# Mutating an antibody Fv against ribosomal RNA methyltransferase H

The target, ribosomal RNA large subunit methyltransferase H from a Bacteroidales bacterium: MNIVLLCMGKTQMPYLKEGIHDYEKRLKHYVRFARIELPDLKNTASTPIPSIKEKEGKQLLKQVKSGDHLILFDERGSTYTSKQMSFQIEQHLQKGTKRLVFAIGGAYGFSEEIKNRAQETWSLSSLTFPHQLVRLLCIEQIYRCFTIIKRENYHHE

The starting Fv: VH: QVQLVQSGAEVKKPGASVKVSCRASGYDFGYSIFSWVRQAPGQGLEWMGWILPLFSIPDYSQKLQGRVTMTTDTSTNTVYMELRTLQSDDTAVYYCARAGLIFASDSDPGGMDVWGQGTTVTVSS VL: DVVMTQSPLSLPVTLGQPASISCRSSQSLVSSSGNTRLNWFQQGPGQSPRRLIYKASNRASGVPDRFSGSGSGTDFTLKISRVEAEDVGVYYCMQSLEMKMTFGGGTKVEIK

The site combined a largely hydrophobic patch (F129 and the helical residues L133, L136 and L137), bordered by E140, Q141 and R144, with polar loops around E75 and S126. The heavy chain covered the patch, while the light chain reached E75, S126 and F129.

All structures and binding outcomes here were computed, not measured. Each design was built from and compared with the best so far, called the reference. Binder residues are labelled heavy or light and numbered sequentially along each chain; unlabelled residues belong to the target.

## Heavy I102L + light R37Y

This design was predicted to be a regression from the starting Fv. In CDR-H3, heavy L102 still lay against F129 but lost the isoleucine's L137 contact and backbone hydrogen bond to S125. In CDR-L1, light Y37 kept the arginine's bond to the S126 backbone and added one to E75. The binder also shifted, obscuring the cause.

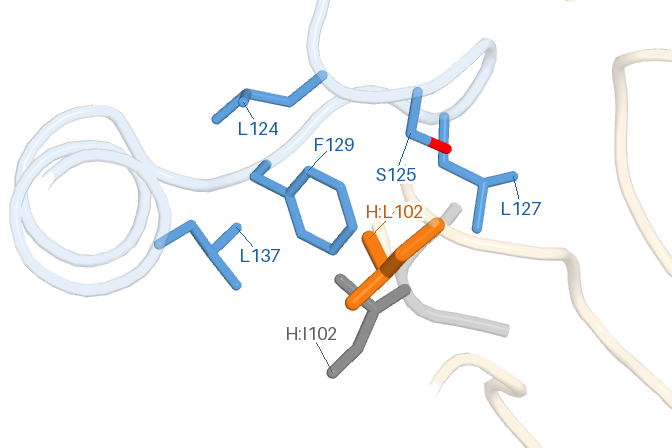
Heavy I102L near S125, F129 and L137, with the old side chain gray, the new one orange and target residues blue. Each close-up shows one of several predicted models, with close polar atoms joined by dashes; some don't hold up in repeat predictions, and the text doesn't count them.

## Heavy Y31R + heavy I33V + light N35Y

With these mutations, predicted affinity increased. Light Y35 in CDR-L1 rested against E75 and R76, where asparagine had made no lasting contact. In CDR-H1, heavy V33 added L127 to its F129 contact, while heavy R31 traded the tyrosine's hold on R144 for a hydrogen bond to S82, placing two positive charges close together.

The binder shifted, and heavy F103 gained M85 and a backbone bond with L124. The added packing plausibly outweighed any repulsion, though no mutation could be credited alone. This design became the reference.

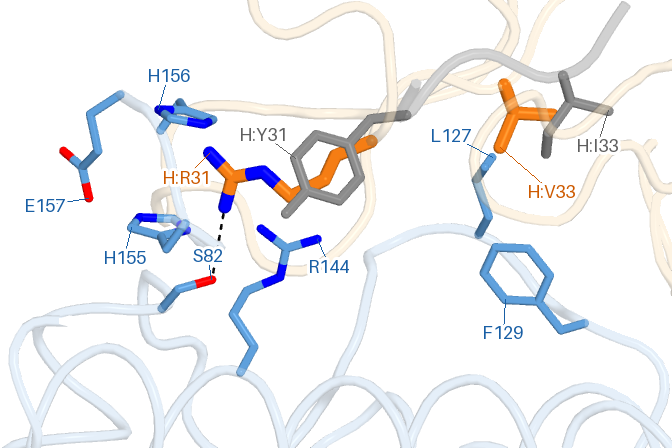
Heavy Y31R + heavy I33V near S82, L127, F129 and R144.

## Heavy L52P + light S32A

The computed effect on binding was strongly unfavorable. In CDR-H2, heavy L52 had only grazed L133 and L137, and proline lost even that. Light A32 in CDR-L1 met Y108 as serine had. Elsewhere, heavy R31 released S82 and heavy I102 left F129. Proline's backbone constraint may have disturbed the heavy-chain loops.

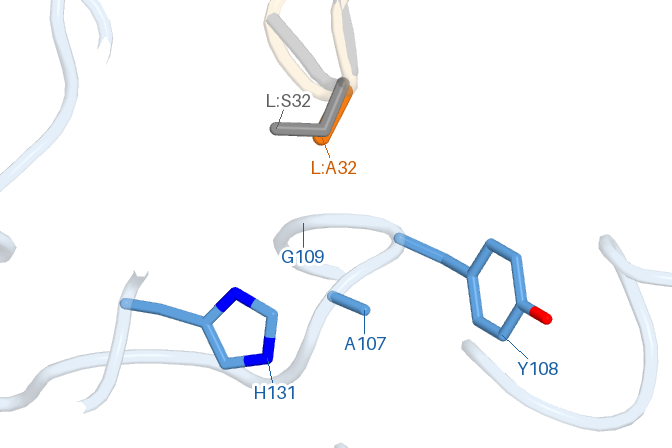
Light S32A near A107, Y108 and G109.

## Heavy F103Y + heavy G111D

These CDR-H3 mutations were predicted to be roughly neutral for binding. Heavy Y103 gained hydrogen bonds to E140 and the L137 backbone but gave up the phenylalanine's M85 contact and L124 backbone bond. Heavy D111, like glycine, only brushed L127. Gains and losses may have cancelled, and the reference stood.

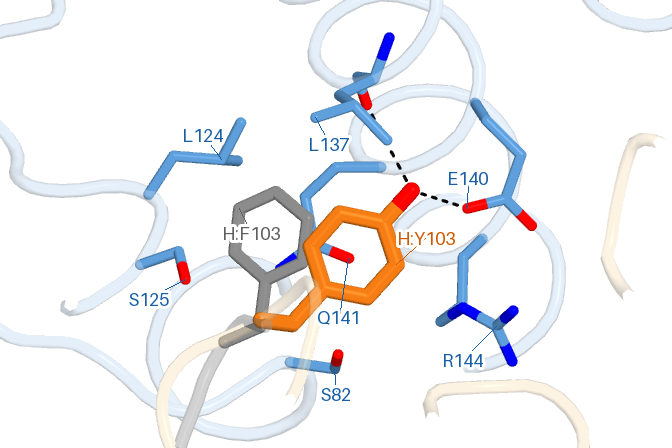
Heavy F103Y near L124, L137, E140 and Q141.

## Heavy I102L + light S33G

Modelled binding stayed about level, and neither mutation was kept. Heavy L102 matched the isoleucine's contacts with F129 and L137. Light G33 in CDR-L1 lost the serine's D74 hydrogen bond and packing against E75 and R76, but retained its backbone bond to R76. Leucine's apparent tolerance here cast suspicion on light R37Y in the first design, although the reference had since changed.

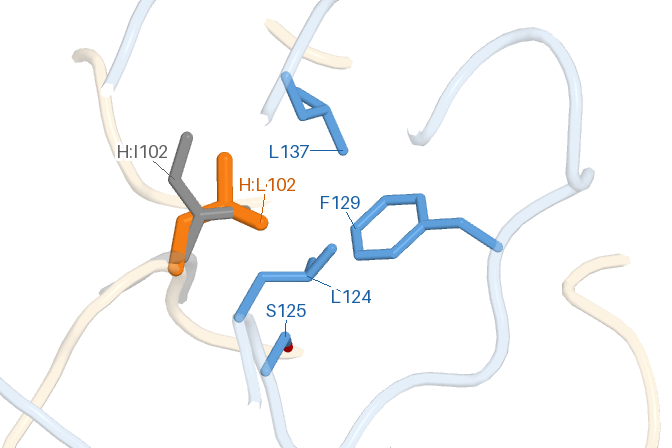
Heavy I102L near F129 and L137.

## Heavy F55Y + light R37Y

This pair was a predicted step down from the reference. In CDR-H2, heavy Y55 formed a hydrogen bond to E140 but lost the phenylalanine's contacts with Y23 and L136. Light Y37 still bonded to E75, but the arginine's salt bridge and its bonds to S126 and T128 disappeared. Either lost hydrophobic packing or lost charge pairing could have been responsible.

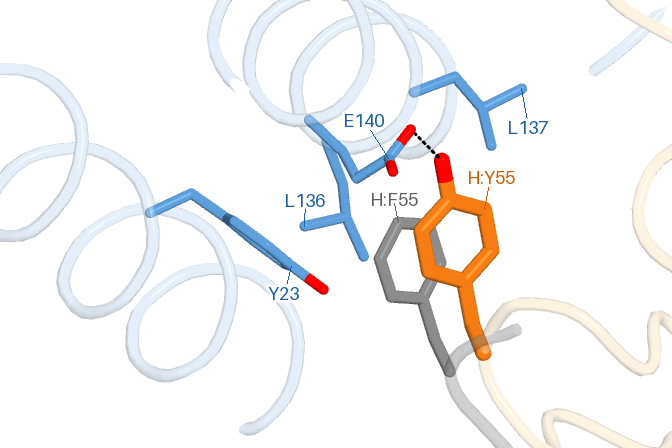
Heavy F55Y near Y23, L136, L137 and E140.

## Heavy S105A + heavy P109S

As a result of these CDR-H3 mutations, computed affinity increased. Heavy A105 skimmed T79 and T81, as serine had, and also Y80 and Q84. Heavy S109, like proline, only grazed S126. Elsewhere, heavy L52 settled against L133 and light L97 gained a backbone bond to T128, while heavy R31 lost S82. The direct contacts explained little; removing proline may have let the loop sit differently. This design became the reference.

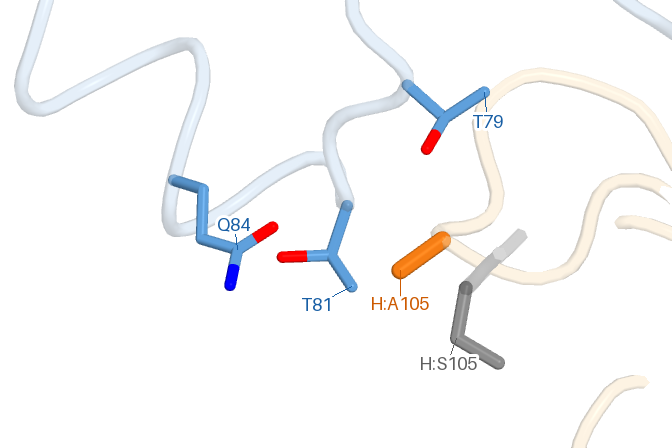
Heavy S105A near T79, T81 and Q84.

## Heavy F103I + light Y35R

The predicted effect was markedly unfavorable. Heavy F103 had spanned M85, L124, L137 and Q141; isoleucine reached only Q141 and lost the L124 backbone bond. Light R35 hardly met E75 and S126, whereas tyrosine had lain against E75 and R76. Both mutations removed a broad aromatic surface, a likely source of the loss.

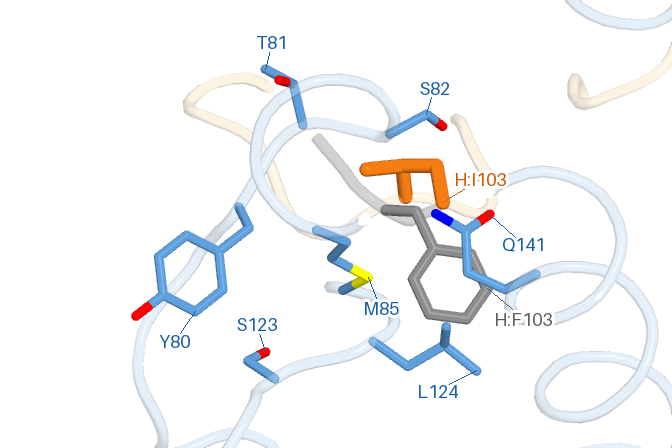
Heavy F103I near M85, L124 and Q141.

## Heavy F103Y + light L97E

This combination was predicted to be highly detrimental to binding. Heavy Y103 again bonded to E140, losing M85, L137 and the L124 backbone bond. In CDR-L3, light E97 lost the leucine's backbone bond to T128 and brought a negative charge near E75. Since heavy F103Y had appeared in a neutral design, the glutamate was the likelier cause.

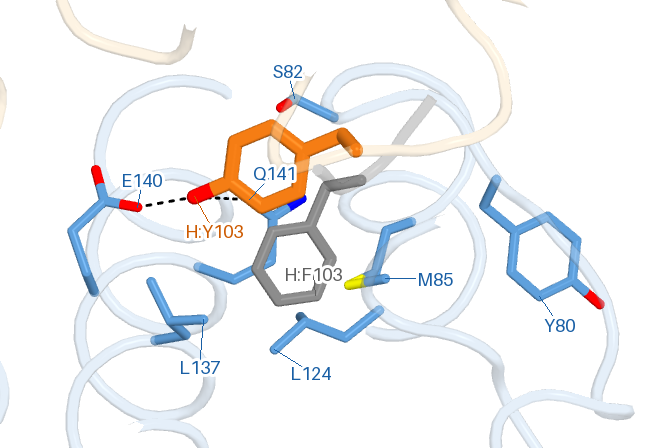
Heavy F103Y near M85, L124, L137, E140 and Q141.

## Heavy F55Y + light Y35F

With these mutations, modelled binding dropped. Heavy Y55 retained Y23, L136, L137 and E140, and light F35 retained E75 and R76, although neighboring light G34 lost its backbone bond to R76. The contacts offered little explanation. Both designs containing heavy F55Y had declined, suggesting that a hydroxyl suited this largely nonpolar spot poorly.

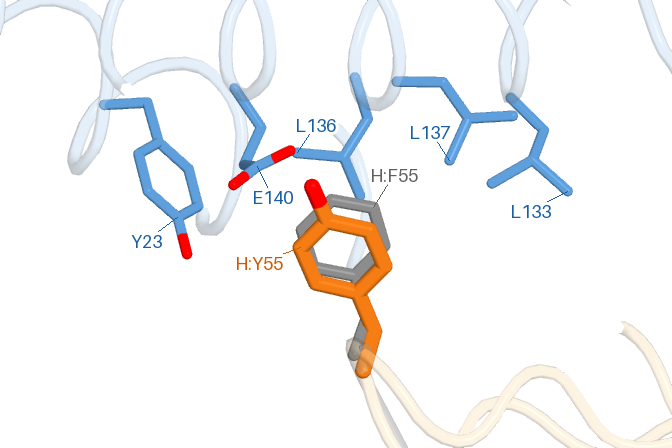
Heavy F55Y near Y23, L136, L137 and E140.

## Heavy S56G + heavy I102L

This design fell short of the reference in predicted binding. Heavy position 56 in CDR-H2 made no stable contact as serine or glycine. Heavy L102 added L137 to its F129 contact, but heavy F103 lost L137 and light L97 lost its T128 bond. Given leucine's earlier tolerance, a looser CDR-H2 was one possible cause.

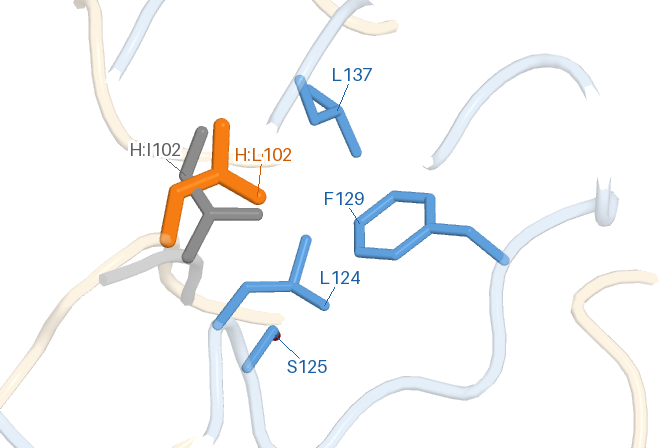
Heavy S56G + heavy I102L, shown at heavy position 102 near F129 and L137.

## Heavy G30S + heavy D113G + light S96N

Predicted affinity held about steady. These positions, in CDR-H1, CDR-H3 and CDR-L3 respectively, made no persistent target contact before or after, which probably explained their tolerance. Heavy L52 lost L133 without evident cost. The reference was retained.

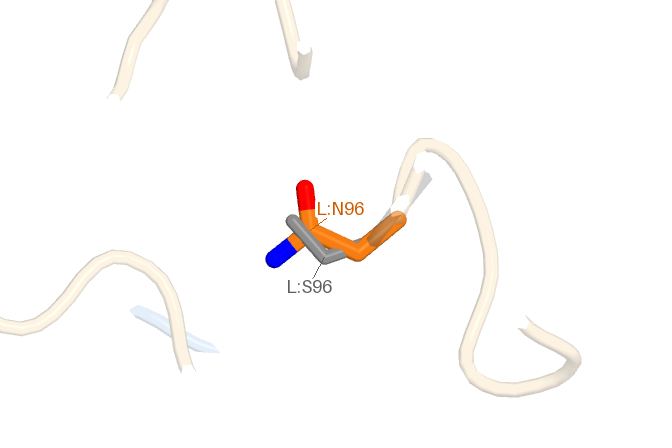
Light S96N, with no target residue close enough to be drawn.

## Heavy G110R + light L97E

The modelled effect on binding was severely unfavorable. Heavy G110 in CDR-H3 had bonded to S126 through its backbone; arginine made no lasting contact, perhaps being too bulky for that close approach. Light E97 again lost the T128 bond, and light M99 left L127. Both designs containing light L97E had now fallen sharply, though it was never tested alone.

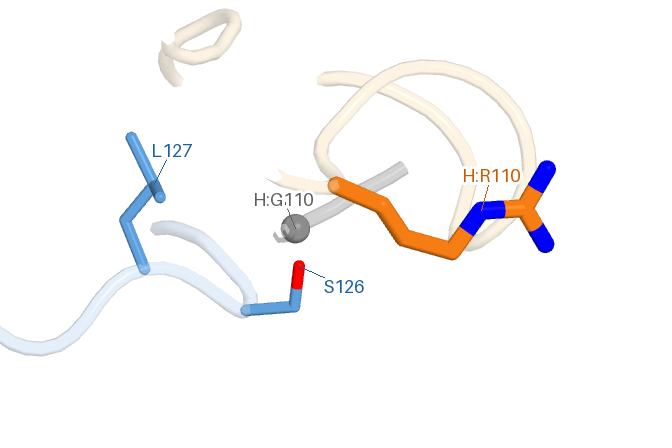
Heavy G110R near S126 and L127.

## Light S32V + light E98G

These mutations were predicted to be detrimental to binding. Light V32 met Y108 as serine had. In CDR-L3, light G98 brushed T128, where glutamate had made no stable contact. Neighboring light L97 lost its T128 bond and heavy L52 lost L133. Glycine may have loosened the loop, but the contacts did not settle the cause.

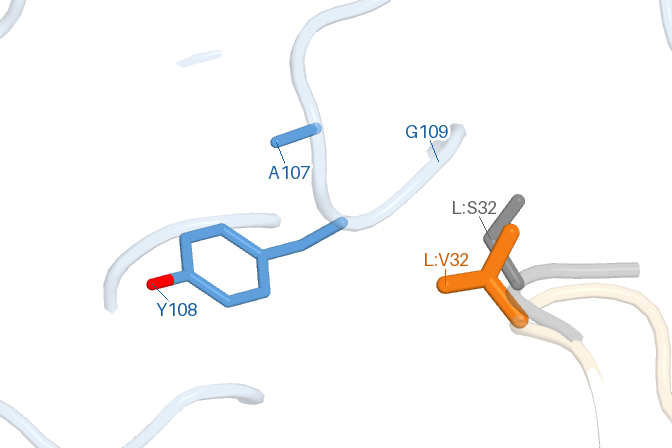
Light S32V near A107, Y108 and G109.

## Heavy I102P + light R37N

Given these mutations, predicted binding dropped. Heavy P102 retained F129, but adjacent heavy L101 lost its backbone bond to S125. Light N37, short and uncharged, bonded to T128 in place of the arginine's E75 salt bridge and S126 backbone bond. Every design replacing light R37 had declined, always alongside another mutation, suggesting that its charge and reach mattered.

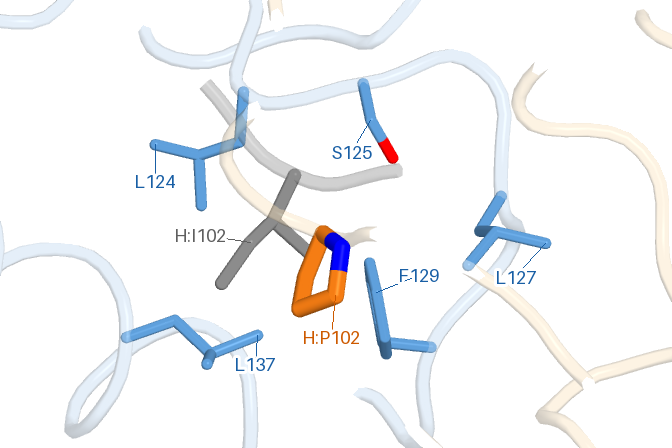
Heavy I102P near S125, L127 and F129.

## The resulting Fv and what the predictions favored

The best design carried heavy Y31R + heavy I33V + heavy S105A + heavy P109S + light N35Y. It had a confidently modelled interface and was predicted to bind far better than the starting Fv.

Its sequence: VH: QVQLVQSGAEVKKPGASVKVSCRASGYDFGRSVFSWVRQAPGQGLEWMGWILPLFSIPDYSQKLQGRVTMTTDTSTNTVYMELRTLQSDDTAVYYCARAGLIFAADSDSGGMDVWGQGTTVTVSS VL: DVVMTQSPLSLPVTLGQPASISCRSSQSLVSSSGYTRLNWFQQGPGQSPRRLIYKASNRASGVPDRFSGSGSGTDFTLKISRVEAEDVGVYYCMQSLEMKMTFGGGTKVEIK

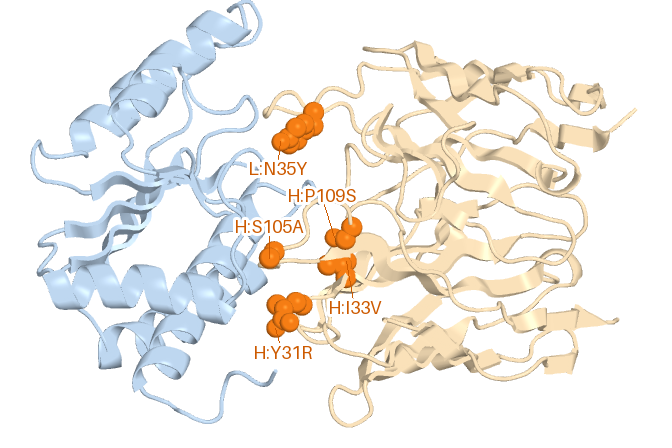
The whole final complex, with the target pale blue, the binder pale orange and side chains differing from the start as orange spheres.

Because mutations always came in groups, preferences at single positions remained inferences. On the hydrophobic face, the predictions favored phenylalanine at heavy 55 against Y23, L136 and L137, and an aromatic ring at heavy 103 spanning M85, L124, L137 and Q141. Aliphatic side chains at heavy 33, heavy 102 and light 99 surrounded F129, with leucine at heavy 52 beside L133.

At the polar loops, they favored tyrosine at light 35 against E75 and R76, and arginine at light 37 paired with E75. Backbone bonds from heavy L101, heavy G110 and light L97 held S125, S126 and T128, while alanine at heavy 105 and serine at heavy 109 were favored as a pair.

The predictions argued against an acid at light 97, bulk at heavy 110, proline at heavy 52 or 102, tyrosine at heavy 55, and loss of the rings at heavy 103 and light 35. New hydrogen bonds to E140 never accompanied a predicted gain, so preserving nonpolar packing and the E75 salt bridge appeared the safer course.